The target was Immunity protein 74 from Beijerinckiaceae, or possibly a single domain of it, and the binder was a helical minibinder of 75 residues.

Target sequence: MTRKRGDRPEVALTEGAIRVSWKGKVRTILPSAKPPDAEDEADFFVDLDDVVCWDPPDDDAEIEMDELQRILEAIDEAFERMGLVVAYE

Starting binder sequence: SERRMRRQSEEQARLADELLARVRASGGRGAREFRLVRRAVLKAGRRIFREGASPELEREAERILERLRRFIRAQ

Modelled complex:
């Protein structure tokens, strides 16, 4: 599939958090607690309900759904490169 | 194929953003349902990205689209 616009989110795992940089904005995602009924093991749990807005100073902007889809893809790719498992709840 | 599923995923994203706007306009009514549908949209898109196209994923995408459309009409 051809990439849209050639832009891609950049993902780093630093200080125990996922940092996503894209379009001059940043979103930091802290790990969430493993849900009690989670079936899969993971090195990092993301609570999707908490990933709504960009970090300050852009926190008045919500992450659009198509942006968030691309962000999750980038996170998956980054974790795969690091040999780590991420789960989304 | 993959193009069809990508178009479905983009349509899901547009409808989810529309639903969020309506939930906000109603003072937050339906916020729980929105969170459930948003999660379903994001997880389905991730499965398509990881696994590629399949008839099972196409059927799931259509179910999500129908759920979104019904919920938007109800708002």
């Amino acid at each position: 599939m051809t990439r849209k616009r050639g832009d891609r989110p950049e993902v780093a795992l630093t200080e125990g958090a996922i940092r996503v940089s894209w379009k001059g904005k940043v979103r930091t995602i802290l790990p969430s607690a493993k849900p009690p009924d989670a079936e899969d093991e993971a090195d990092f749990f993301v609570d999707l309900d908490d990933v709504v807005c960009w970090d300050p100073p852009d926190d008045d902007a919500e992450i659009e759904m198509d942006e968030l889809q691309r962000i999750l893809e980038a996170i998956d790719e980054a974790f795969e490169r690091m040999g780590l498992v991420v789960a989304y709840e | 194929s993959e193009r069809r599923m990508r178009r479905q995923s983009e349509e899901q994203a547009r409808l989810a953003d529309e639903l969020l706007a309506r939930v906000r306009a109603s003072g937050g009514r339906g916020a729980r349902e929105f969170r459930l549908v948003r999660r379903a949209v994001l997880k389905a898109g991730r499965r398509i990205f990881r696994e590629g196209a399949s008839p099972e994923l196409e059927r799931e995408a259509e179910r999500i689209l129908e759920r979104l459309r019904r919920f938007i009409r109800a708002q």

The site on the target was largely helical, with a hydrophobic patch (L48, M65, L68 and L72) bordered by acidic residues, among them D49, E62, D76, E80 and E89. The binder faced this surface with its first two helices. Each variant carried one replacement and was compared with the best design so far. All structures and effects on binding were computational predictions rather than measurements.

The first replacement, L42R, was expected to reduce affinity sharply. L42, on the binder's second helix, had rested against target residues L48, M65, L68 and L72, whereas the arginine variant could not be placed on the target with confidence. Burying a charge among these nonpolar side chains was probably too costly, however acidic the surrounding surface.

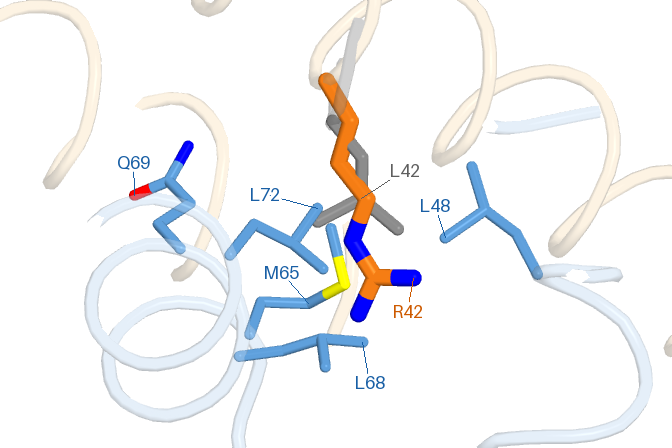
L42R overlaid on the earlier design's pose near target L48, M65, L68 and L72, with the old side chain gray, the new one orange and target residues blue. Here and below, any dashes link polar atoms that lie close in one sampled model; some don't hold up in repeat predictions, and the text doesn't count them.

R39H, one turn earlier on the same helix, was expected to cause a large reduction in affinity. The arginine had formed a salt bridge with target D49 and lain against target E89, and no reliable complex was obtained with histidine. Being shorter and mostly uncharged at neutral pH, histidine was presumably a poor partner for these carboxylates.

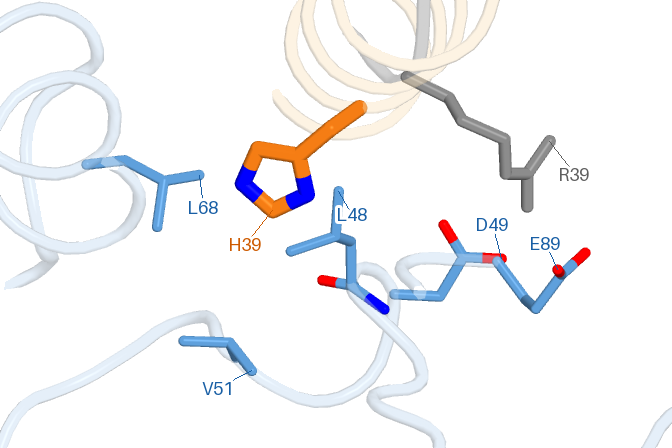
R39H shown with target residues including D49 and E89.

In the first helix, L20M was expected to enhance affinity. The leucine had only grazed E62, in a loop of the target, while the methionine packed against it. A longer, unbranched and more flexible side chain may have reached the aliphatic part of the glutamate more easily. This variant became the best design so far, and M20 was carried forward.

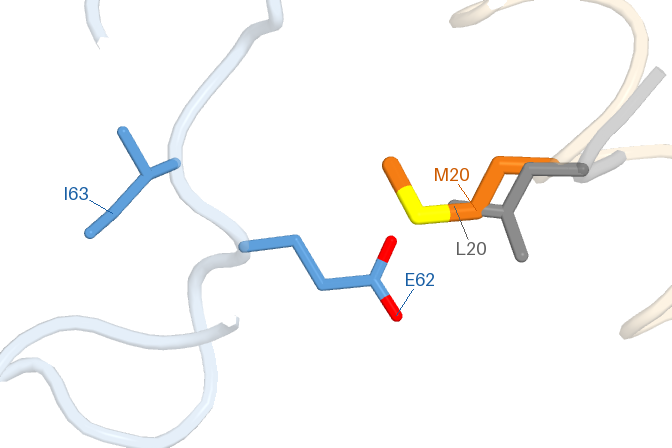
L20M beside target E62 and I63.

With F49L, affinity was expected to fall. The phenylalanine, on the second helix, had spanned target E73 and E77, which lay a helical turn apart, but the leucine touched only E73. The broad aromatic ring seemed better able to cover the methylene groups of both glutamates, and F49 was retained.

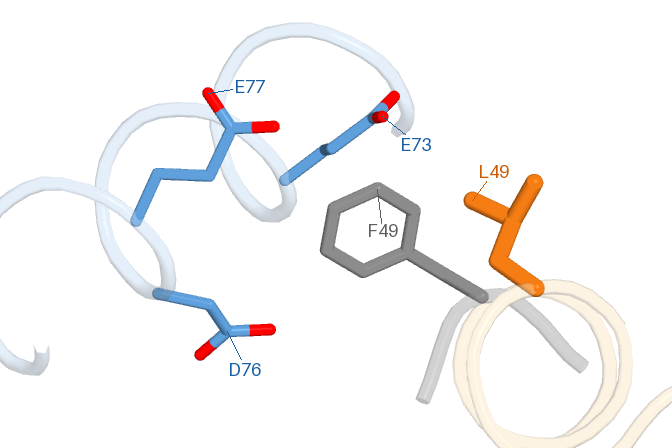
F49L with target E73, D76 and E77.

The replacement L19F was expected to reduce affinity. Neither leucine nor phenylalanine made a persistent contact with the target from this position in the first helix, so the interface offered no explanation. An effect of the larger ring on the binder's own packing was one possibility.

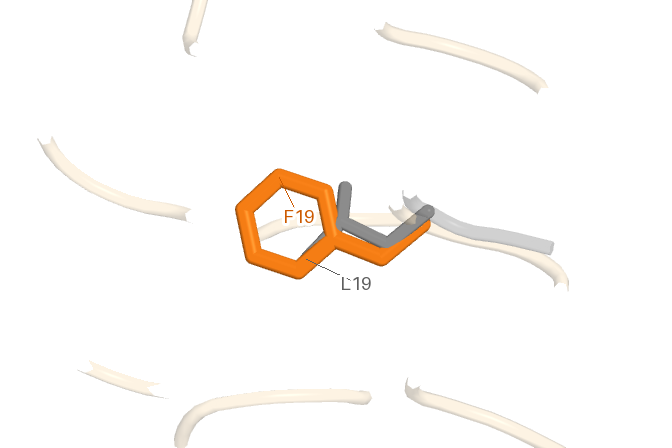
L19F, with no target residue near enough to be drawn.

A steep reduction in affinity was expected for L42M. The leucine's contacts with target L48, M65, L68 and L72 gave way to a complex too uncertain to interpret. Since methionine is also nonpolar, charge alone could not account for both results at binder position 42. The patch appeared to favor the compact, branched shape of leucine as well as its hydrophobicity.

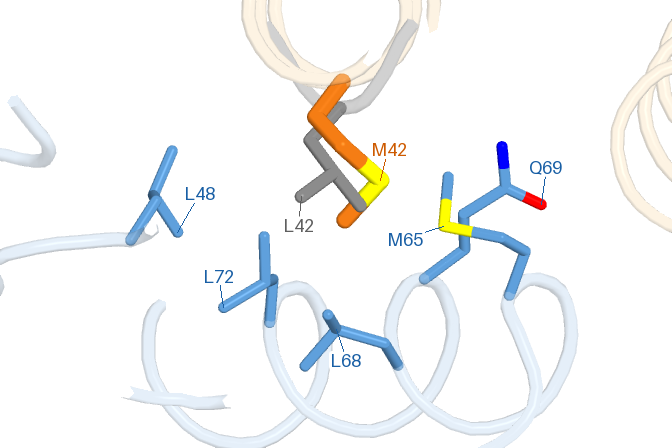
L42M superimposed on the earlier design's pose, among target L48, M65, L68 and L72.

R38F, in the second helix, was expected to reduce affinity greatly. The arginine had hydrogen-bonded to the backbone of target L48 and V51 while lying against target M65. With phenylalanine, no dependable binding mode emerged. An aromatic ring could offer nonpolar surface, but its inability to donate those hydrogen bonds was a likely cause of the loss.

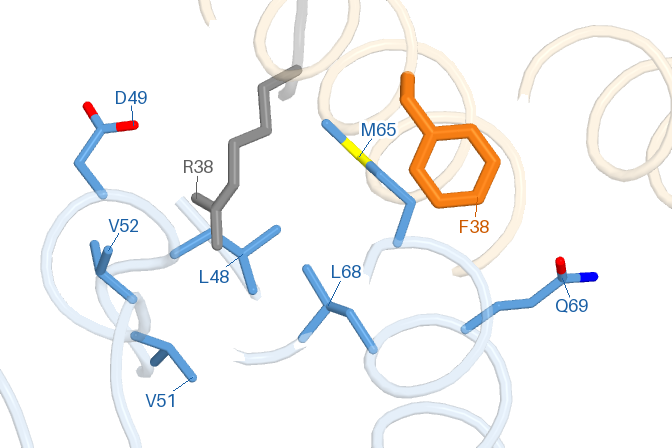
R38F amid target residues including L48, V51 and M65.

For D17Y, in the first helix, the expected result was a large drop in affinity. The aspartate had sat close to the like charges of target E64 and D66, yet it had also packed against target M65 and hydrogen-bonded to its backbone. Tyrosine lay against E64 instead, and binder M20 and R24 both lost their packing with target E62. These losses apparently outweighed any relief of charge repulsion.

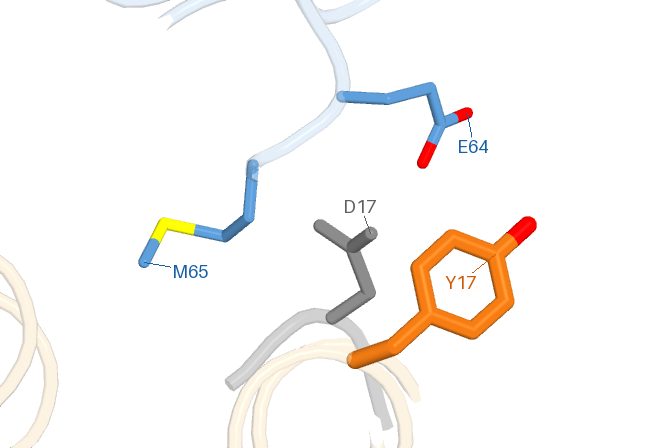
D17Y next to target E64 and M65.

The R38P variant was expected to have much lower affinity. It gave no trustworthy arrangement of the two chains. Like phenylalanine, proline could not reproduce the arginine's hydrogen bonds to the backbone of target L48 and V51, which suggested a shared cause. Lacking an amide hydrogen, it may also have distorted the binder's second helix.

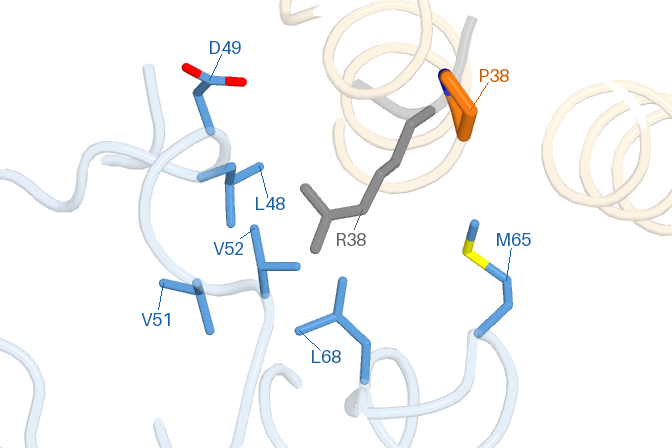
R38P with nearby target residues including L48, V51 and M65.

V41Y was expected to reduce affinity substantially. Both valine and tyrosine contacted target M65 from the second helix, and the neighboring binder residue L42 even gained a contact with target Q69. The contacts therefore did not explain the result, although a large side chain with a polar tip may have been hard to accommodate where a small nonpolar one had sat.

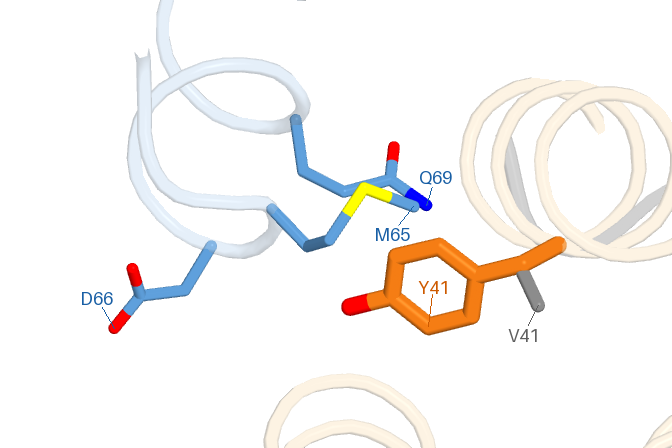
V41Y alongside target M65, D66 and Q69.

Further along the second helix, R50V was expected to lower affinity sharply. Arginine and valine each made only glancing contact with target D76, so direct interactions revealed little. Removing a positive charge near an acidic surface could have contributed, as could the low helix propensity of the β-branched valine.

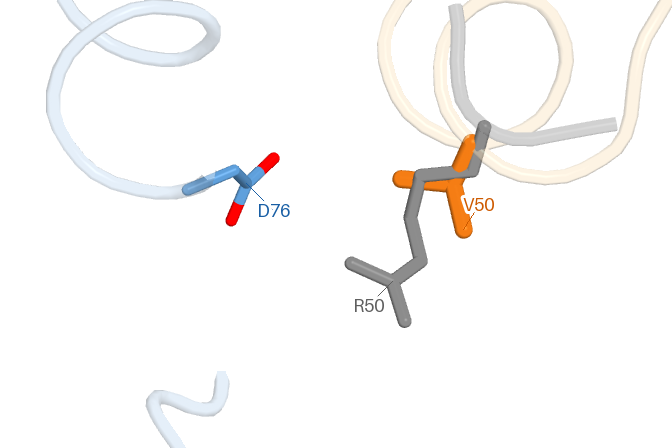
R50V near target D76.

Affinity was expected to be strongly reduced by V41E. The valine had packed against target M65, but the position of the glutamate variant on the target remained uncertain. A carboxylate would be poorly suited to a methionine neighbor on an already acidic surface. Together with V41Y, this suggested a preference for a small nonpolar side chain at binder position 41.

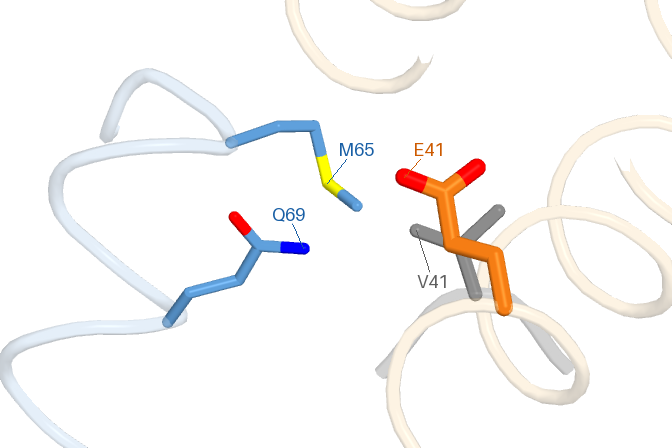
V41E laid over the earlier design's pose, with target M65 and Q69.

F71L, in the binder's third helix, was expected to enhance affinity greatly. Neither residue was in sustained contact with the target, but binder R50 gained a salt bridge with target E80. The effect was presumably indirect, with the smaller side chain perhaps letting the helices settle in a way that presented R50 more favorably. This variant, carrying L20M/F71L, became the best design so far.

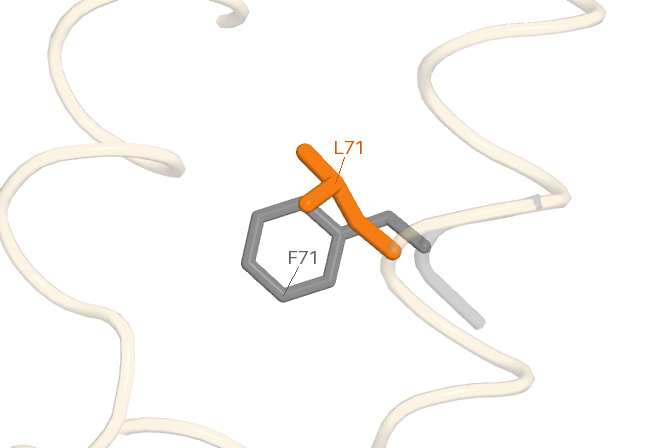
F71L, with no target residue within drawing distance.

On this background, R24Q was expected to reduce affinity severely. From the first helix, the arginine had both packed against target E62 and formed a salt bridge with it, and the glutamine variant had no well-defined placement. Glutamine can donate hydrogen bonds but is shorter and neutral, which pointed to a need for charge and reach at this edge of the site.

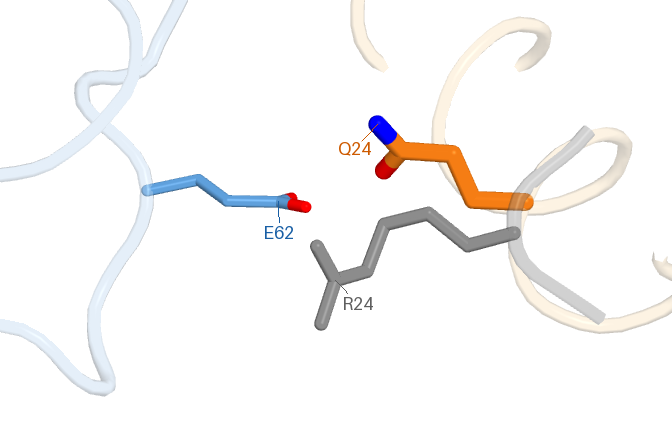
R24Q overlaid on the earlier design's pose beside target E62.

D17Y, now tested in the presence of L71, was expected to reduce affinity. The tyrosine packed against target M65 and D66 but lacked the aspartate's hydrogen bond to the M65 backbone. Binder A13 and A16 lost contact with M65, and binder M20 shifted from target E62 to M65. In both backgrounds, then, tyrosine cost the hydrogen bond and disturbed packing along the first helix, a plausible reason for both outcomes.

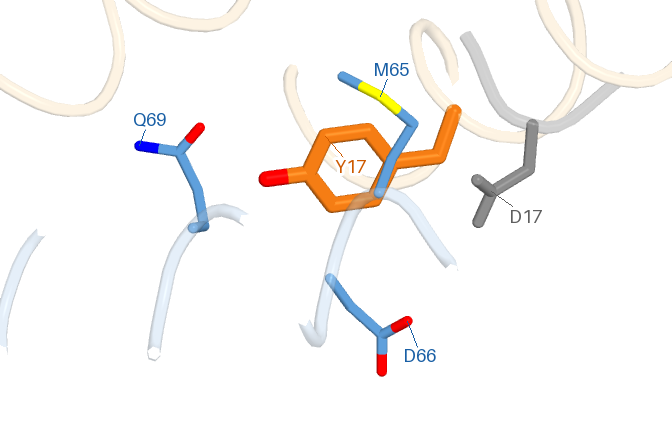
D17Y with the old binder laid onto the new pose, near target M65, D66 and Q69.

A reduction in affinity was expected from A16F. Phenylalanine kept the alanine's contact with target M65, but binder D17 and R38 no longer packed against that methionine, and the salt bridge between binder R50 and target E80 disappeared. The ring probably crowded the space around M65 and displaced other parts of the interface.

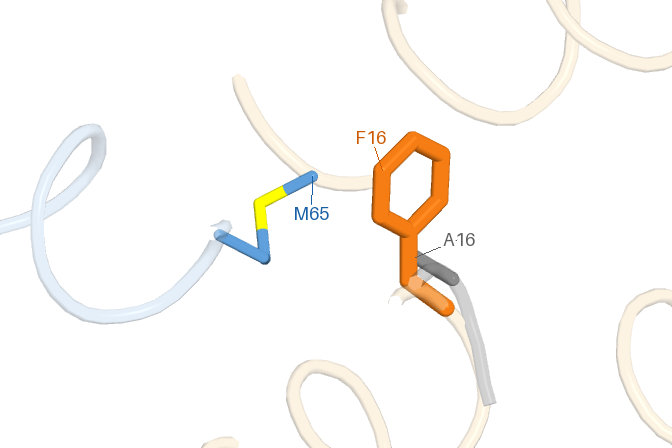
A16F against target M65.

R46H was expected to leave affinity essentially unchanged. Histidine preserved the arginine's packing against target D76 and Y88 and exchanged the salt bridge with D76 for a hydrogen bond, while binder F49 gained a contact with that aspartate. These interactions may have compensated for the lost charge on the second helix. With no clear advantage, the replacement was not carried forward.

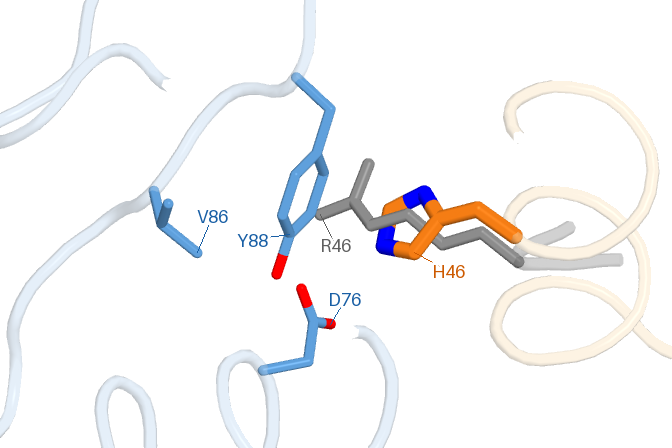
R46H with target D76, V86 and Y88.

The best design overall was L20M/F71L. Its interface was modelled with confidence, and the two replacements together were expected to enhance affinity greatly over the starting design.

Final binder sequence: SERRMRRQSEEQARLADELMARVRASGGRGAREFRLVRRAVLKAGRRIFREGASPELEREAERILERLRRLIRAQ

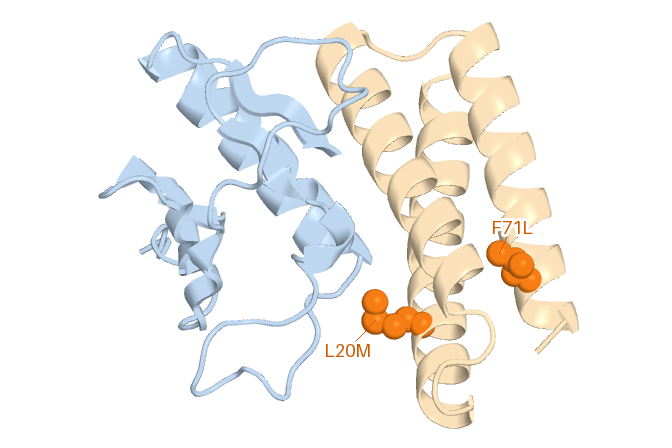
The whole final complex, with the target pale blue, the binder pale orange and the side chains changed by L20M/F71L as orange spheres.

Taken together, the predictions favored a binder that fitted the target's hydrophobic patch closely and met its acidic border with positive charge. At the center, they favored leucine at binder position 42, small nonpolar side chains at positions 16 and 41 against target M65, and binder R38 and D17 for their hydrogen bonds to the target backbone. At the border, binder R24, R39 and R50 paired with target E62, D49 and the D76 and E80 carboxylates, respectively, and each was preferred to the replacement tested. Binder R35 also paired with D49 but was never varied, while position 46 accepted either arginine or histidine.

Methionine at binder position 20 and phenylalanine at 49 were favored for packing against target glutamates, and away from the interface leucine was preferred to phenylalanine at both 19 and 71. The changes to avoid, according to the predictions, were charge or altered shape at positions 41 and 42, aromatic bulk around target M65, and the removal of side chains that hydrogen-bonded to the target backbone or supplied positive charge at positions 24, 39 and 50.